User: The target is a DUF1579 domain-containing protein from Nocardia: MKTDRTTNPAIADLAVLHGEWMIELSNTKFLPSPESRAQGRVVAEWLDNTALVMRQIGDGDAATWIIGRDQAESEYTVLYSDSRGSSRVYRMTLTDGDWQIWRTTTQSTQRFRGRVSGDGTGIIGEWEDSEDGTTWARDFTLEYRRVEAGR

The starting minibinder is: GLSKEEKKRLFKIYLQVLAIFKKFLKEANKAGLKDEEELYEKAKERFKEFFEEVKKKGLATQEQVDHFYEIIKHMVKFYLKSPFPPLMGNVTLN

Backbone model:
Amino acid sequence: MKTDRTTNPAIADLAVLHGEWMIELSNTKFLPSPESRAQGRVVAEWLDNTALVMRQIGDGDAATWIIGRDQAESEYTVLYSDSRGSSRVYRMTLTDGDWQIWRTTTQSTQRFRGRVSGDGTGIIGEWEDSEDGTTWARDFTLEYRRVEAGR
Amino acid sequence: GLSKEEKKRLFKIYLQVLAIFKKFLKEANKAGLKDEEELYEKAKERFKEFFEEVKKKGLATQEQVDHFYEIIKHMVKFYLKSPFPPLMGNVTLN
Repeated sequence: MKTDRTTNPAIADLAVLHGEWMIELSNTKFLPSPESRAQGRVVAEWLDNTALVMRQIGDGDAATWIIGRDQAESEYTVLYSDSRGSSRVYRMTLTDGDWQIWRTTTQSTQRFRGRVSGDGTGIIGEWEDSEDGTTWARDFTLEYRRVEAGR
Repeated sequence: GLSKEEKKRLFKIYLQVLAIFKKFLKEANKAGLKDEEELYEKAKERFKEFFEEVKKKGLATQEQVDHFYEIIKHMVKFYLKSPFPPLMGNVTLN
């Protein structure tokens, strides 16, 4: 039996991400044209009352996001792993539909800045990259559409 | 601009590039190649004969082949560094 709620107040606001999403990647240099899209699917489920787990499900490519928050802190911690052999820790906020994710390495900072629609059925945002923390270049646009929304 | 038929032809070439690149990545990973510059140089070697044949058949101009090499360069960067899986298994033309 699926549930879109948790009783843990430290992660309860993540409910807006819960469920199944079609995702679409665009505006990136590895695609052959401006009208080309790369598509995927993400399922976000509660891990008991401890975290939200988001999984990209697909054609041999796999990624997992484990999202939690210390109730005394304002920011979420995200543990990210994927089939490319990436293992990363991101920081995250999600407040009033404003969704931000970032991490800083010795070489660069990567960030996502997105907006959840008022009815909760869509999210659109952009991943950006900066080598100096002040000048940002768009890496790609990412859109989430809730499965039962609009098609 | 490009005609509708030319866009479709180039997209078919792109799908072939993507398939070749996926096989190349499996080989590169097995060989332990992790350096961005080295990986791109090896990718260029892998594609050399493919693009010579494409040009010989008149399916793409040299300028278009140069663009495909830029795409491949970004595929390498994305594979190594992207904060998100590249979704290369499901690319469509709208």

Where do they meet?

Model: Binder helices 1 and 3 cover the target's loop around Phe30 and Pro32. The binder loop after helix 3 reaches a hydrophobic patch that includes target Ile23, Trp65, Phe140 and Leu142, and its tail pairs with the target strand carrying Arg37 and Gln39. Every structure and outcome here is a computed prediction, not a laboratory measurement.

User: What's the predicted binding outcome of changing binder Phe84 to His and Pro86 to Gly?

Model: An improvement, so this candidate becomes the current lead. His84 gives up target Ile23 but stays in the hydrophobic patch, adding Trp127 and a hydrogen bond to Gln56. Gly86 loses proline's contact with target Arg84 and may let the loop relax. Neither substitution can be credited alone.

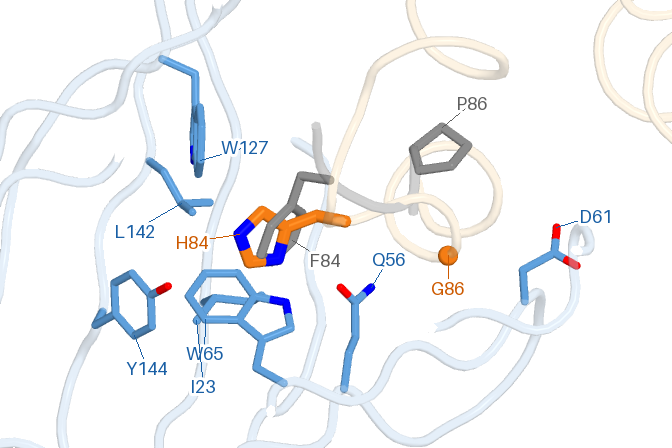
Phe84 to His and Pro86 to Gly near target Gln56, Trp65 and Trp127, with old side chains gray, new ones orange and target residues blue. Throughout, dashed lines are the polar contacts of just the one model drawn; a bond that most other predictions lack is treated as absent in the text.

User: What's the predicted effect of Ile71 to Phe with Leu80 to Gln?

Model: Neutral, so the lead stays. In helix 3, Phe71 keeps target Phe30 and adds Pro32, without evident benefit. Position 80 bonds to target Arg88 through its backbone, which either residue supplies.

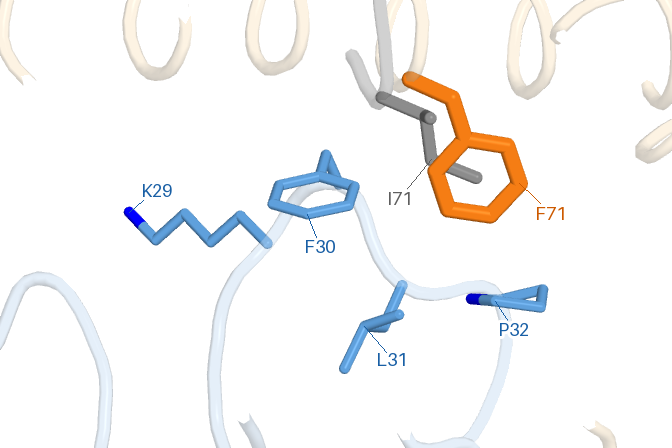
Ile71 to Phe beside target Phe30 and Pro32.

User: What's the likely effect of Lys81 to Asn?

Model: Likely no real change. This helix 3 residue keeps its backbone hydrogen bonds to target Arg88 and Gln110, so its side chain probably matters little.

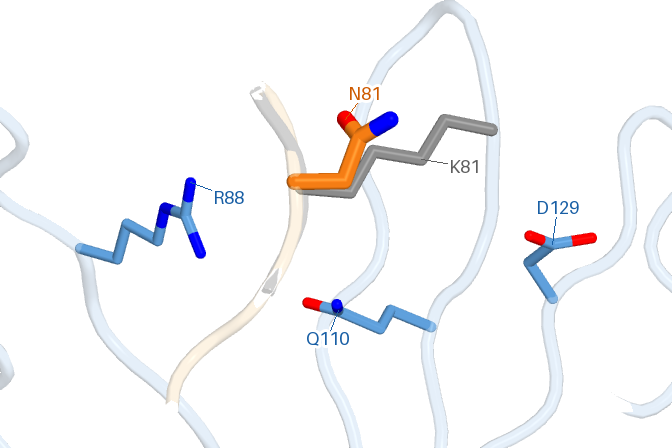
Lys81 to Asn near target Arg88 and Gln110.

User: What outcome is predicted for Asn29 to Glu with Pro85 to Met?

Model: No meaningful shift. Position 29, in helix 1, only grazes target Arg84 either way. In the loop, Met85 keeps proline's contacts with target Asp61 and Arg84 but loses Ala63.

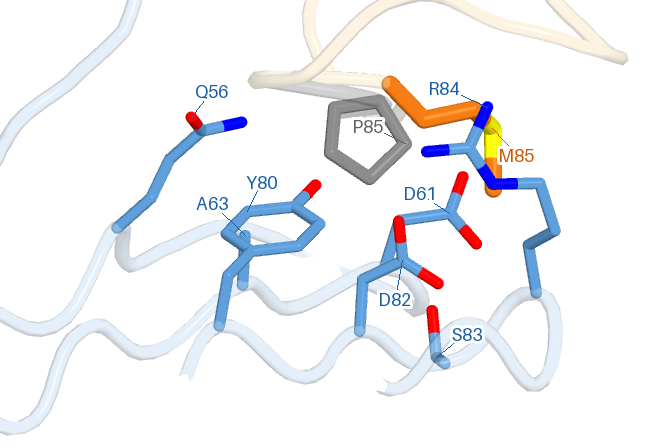
Pro85 to Met near target Asp61, Ala63 and Arg84.

User: And the modelled effect of Phe78 to Tyr?

Model: Neutral. Either ring rests against target Leu25, Phe30 and Phe140 from helix 3, and the added hydroxyl finds no partner.

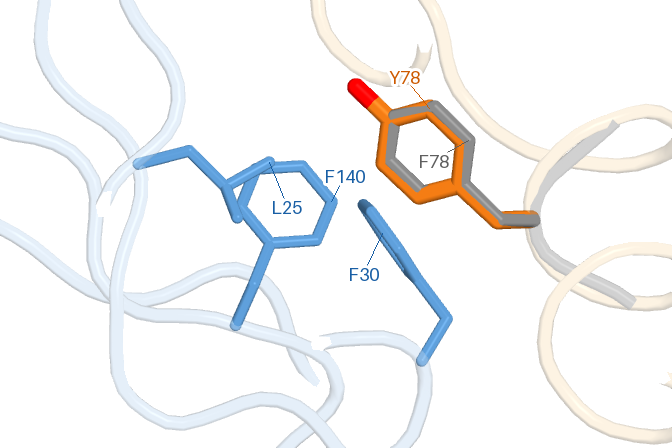
Phe78 to Tyr among target Leu25, Phe30 and Phe140.

User: What's likely with Tyr14 to Phe and Met88 to Lys?

Model: Likely a loss in binding. Phe14 still meets target Pro32 from helix 1, but lacks the hydroxyl that bonded to the backbone of Phe30. Lys88 keeps the loop's contact with target Phe30 while bringing charge near that nonpolar ring. Either could be responsible.

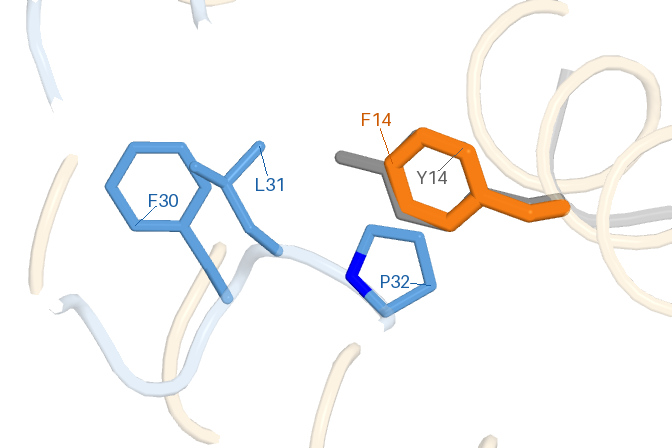
Tyr14 to Phe beside target Phe30 and Pro32.

User: What's the predicted outcome of Pro85 to Asn?

Model: No meaningful shift. Asn85 stays against target Arg84 and trades contacts with Asp61 and Ala63 for a hydrogen bond to Asp82, apparently an even exchange.

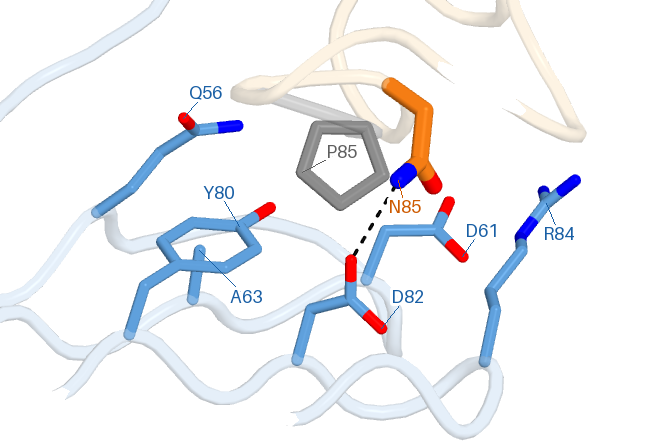
Pro85 to Asn near target Asp82 and Arg84.

User: What's the expected effect of Phe78 to Trp with Pro85 to Ala?

Model: Negative. Trp78 touches the same target residues as phenylalanine despite its bulk. Little Ala85 loses target Asp61 and Ala63 and scarcely reaches Arg84. Crowding at 78 or lost contact at 85 could explain it.

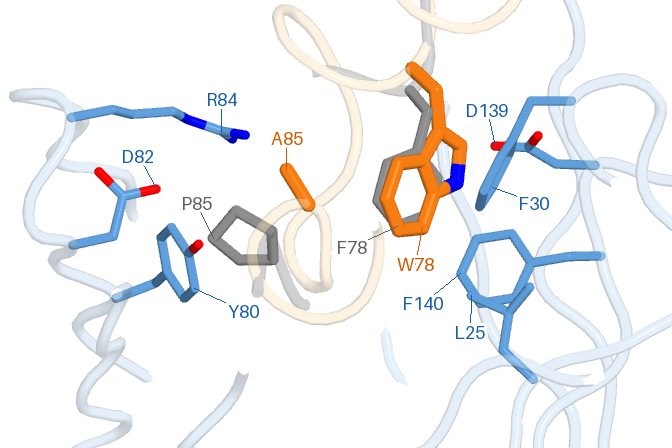
Phe78 to Trp and Pro85 to Ala, with target Leu25, Phe30, Arg84 and Phe140.

User: What's the likely effect of Pro85 to Tyr?

Model: Likely a gain in binding, making this the current lead. Tyr85 lies against target Asp61 and Arg84, losing Ala63, while binder Pro83 gains backbone hydrogen bonds to target Gln56 and Tyr80. Methionine touches the same residues without benefit, so the ring and its hydroxyl may seat the loop better.

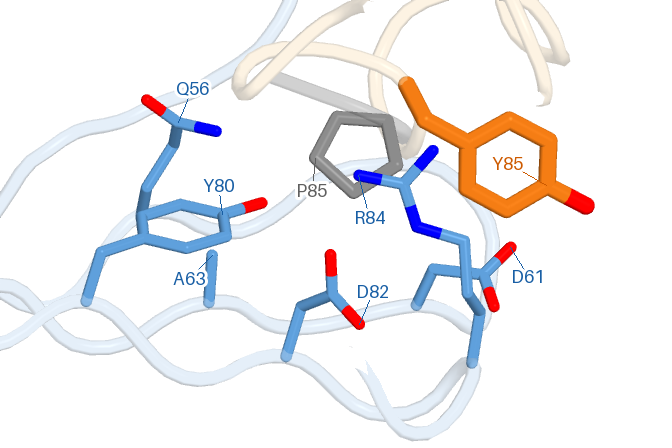
Pro85 to Tyr near target Asp61, Asp82 and Arg84.

User: What outcome is predicted for Tyr79 to Phe with Val91 to Trp?

Model: A large reduction. Phe79, in helix 3, keeps its backbone bond to target Arg84 but stops packing against it. In the tail strand, Trp91 adds target Phe30 to valine's Leu31 and Ala38, while binder Phe11 loses target Pro32. The bulky indole may displace the binder, though neither substitution is isolated.

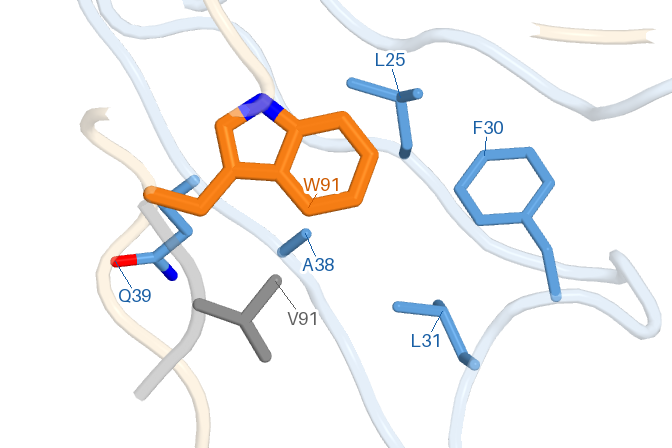
Val91 to Trp near target Phe30, Leu31 and Ala38, with the old binder overlaid on the new pose.

User: What's the modelled effect of His84 to Phe with Asn94 to Gln?

Model: Positive, and both carry forward in the current lead. Phe84 gives up histidine's hydrogen bonds to target Gln56 and Trp127 but adds Ile23, Leu25 and Trp65, as suits a nonpolar ring. Terminal Gln94 keeps its backbone pairing with target Glu35 and now also lies against Glu35 and Arg37. Either may contribute, and phenylalanine's return suggests histidine was not essential to the earlier gain.

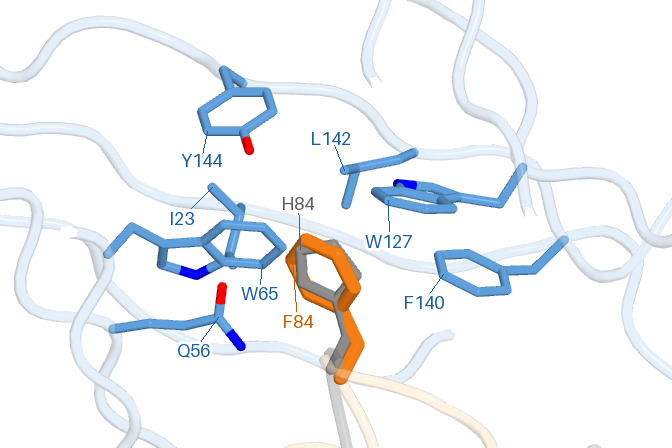
His84 to Phe among target Ile23, Trp65, Trp127, Phe140 and Leu142.

User: What's likely with Lys7 to Glu and Leu87 to Phe?

Model: Likely no real change. Helix 1 loses its salt bridge to target Glu35. In the loop, Phe87 keeps leucine's contacts with target Ile23, Leu25, Gln39 and Gly40 and adds Gln56. The bridge seems dispensable, unless the effects cancel.

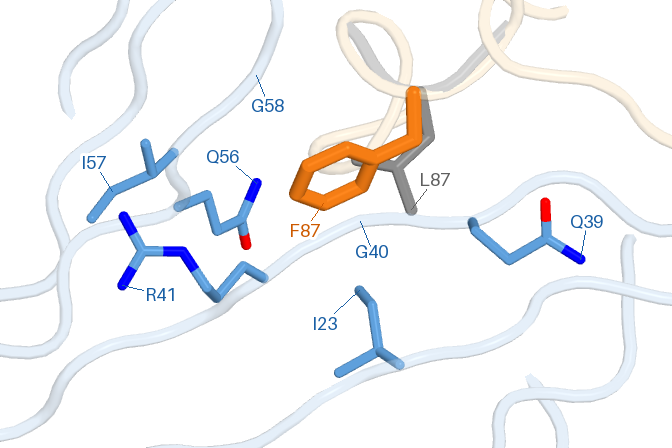
Leu87 to Phe near target Ile23, Gln39, Gly40 and Gln56.

User: What's the predicted outcome of Tyr14 to Leu with Met88 to Ile?

Model: A large reduction. Leu14 still touches target Pro32 but cannot bond to the Phe30 backbone, and binder Phe11 loses Pro32. Ile88 keeps target Phe30. Both candidates lacking Tyr14 suffer, which points to its hydroxyl, but both also replace Met88.

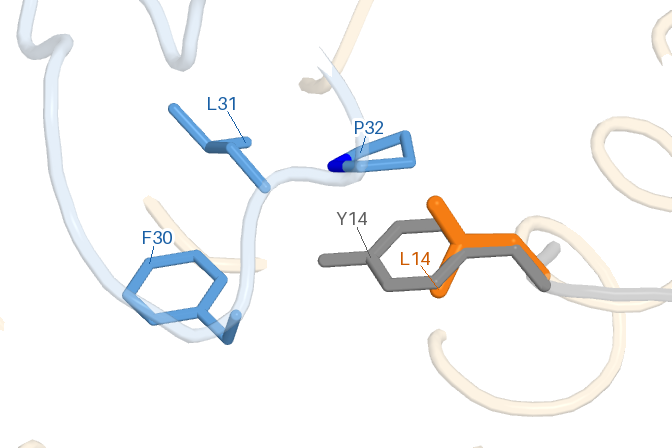
Tyr14 to Leu beside target Phe30 and Pro32.

User: And the expected effect of Pro83 to Phe with Tyr85 to Asn?

Model: Strongly negative. Pro83 nestles against target Trp65, Tyr80 and Trp127, whereas Phe83 shifts toward Asp61 and Ala63 and loses the backbone bonds to Gln56 and Tyr80. In the current lead, Tyr85 hydrogen-bonds to target Asp61, Ser83 and the Arg84 backbone, but Asn85 only touches Asp59. Asparagine is tolerated in place of Pro85, so I suspect position 83, though losing tyrosine probably costs too.

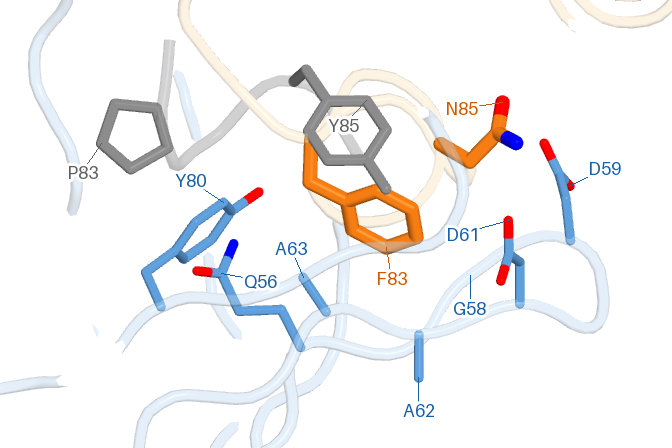
Pro83 to Phe and Tyr85 to Asn near target Asp59, Asp61 and Tyr80, with the old binder overlaid on the new pose.

User: What's the likely effect of Tyr79 to Asp with Pro83 to Arg?

Model: Likely a large loss in binding. Asp79 forms a salt bridge with target Arg84 but loses its backbone bond there. Arg83 still touches target Trp65 and Trp127, yet the backbone bonds to Gln56 and Tyr80 vanish. Proline's compact, rigid ring may be what shapes this loop, though Asp79 could share the blame.

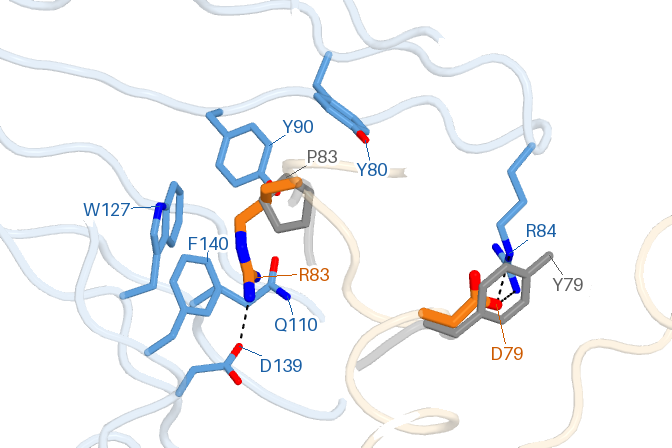
Tyr79 to Asp and Pro83 to Arg near target Tyr80, Arg84 and Trp127.

User: What outcome is predicted for Lys7 to Gln with Leu87 to Gly?

Model: A large reduction. Gln7 loses the bridge to target Glu35, and Gly87 loses all of leucine's packing, including target Ile23 and Leu25. Since the candidate with Glu7 and Phe87 holds up without that bridge, the missing side chain at 87 is the likelier cause.

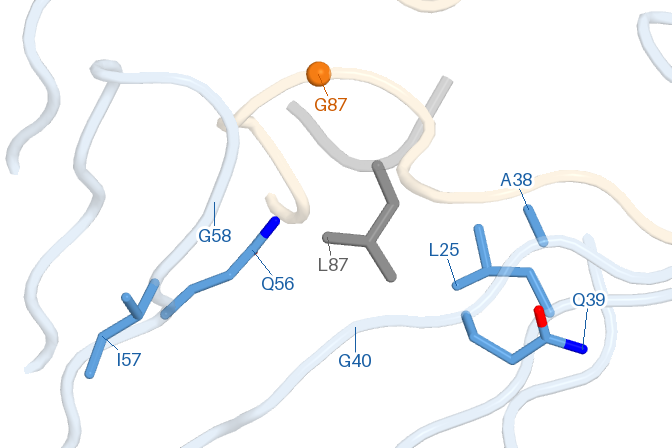
Leu87 to Gly near target Leu25, Gln39 and Gly40.

User: What's the modelled effect of Lys22 to Asn?

Model: Neutral. Helix 1 loses its salt bridge to target Asp59, which apparently contributes little.

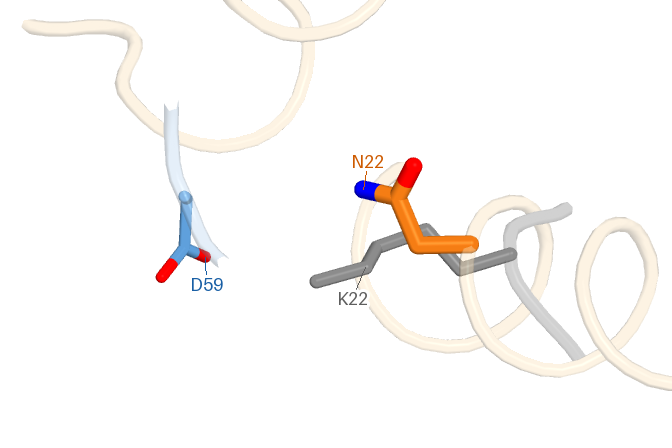
Lys22 to Asn near target Asp59.

User: Which design comes out best?

Model: The current lead, which differs from the start by Pro85 to Tyr, Pro86 to Gly and Asn94 to Gln. Its predicted binding is far better than the start's, and its interface is modelled with confidence.

Its sequence is: GLSKEEKKRLFKIYLQVLAIFKKFLKEANKAGLKDEEELYEKAKERFKEFFEEVKKKGLATQEQVDHFYEIIKHMVKFYLKSPFYGLMGNVTLQ

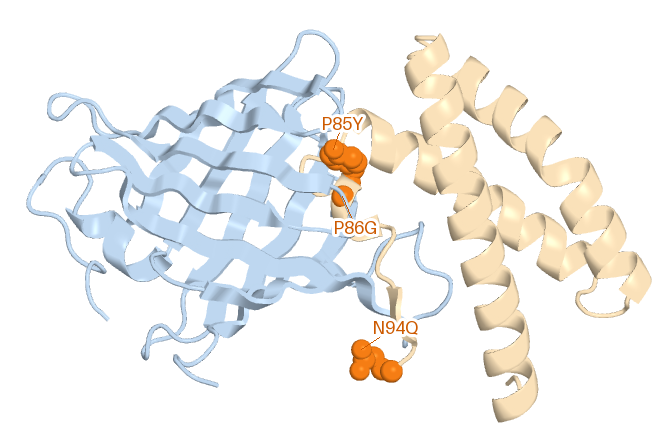
The final complex, with the target pale blue, the binder pale orange and side chains that differ from the start as orange spheres.

User: What does this target want from a binder?

Model: The predictions favor a loop with compact Pro83 against the target's aromatic residues, nonpolar Phe84 in the hydrophobic patch, and Tyr85 along target Asp61 and Arg84. Gly86 follows, its backbone bonded to target Asp59, then a substantial hydrophobic side chain, leucine or phenylalanine, at 87.

Around target Phe30, they favor keeping binder Tyr14 and Met88, with phenylalanine or tyrosine at 78. Binder Tyr79 sits against target Arg84, and the tail pairs through its backbone, with small Val91 and terminal Gln94. Binder positions 22, 71, 80 and 81 look tolerant, as probably does 7.

They argue against large residues at 83, glycine at 87, tryptophan at 78 or 91, and replacing Tyr14 or Tyr79, although each of those warnings comes from paired substitutions.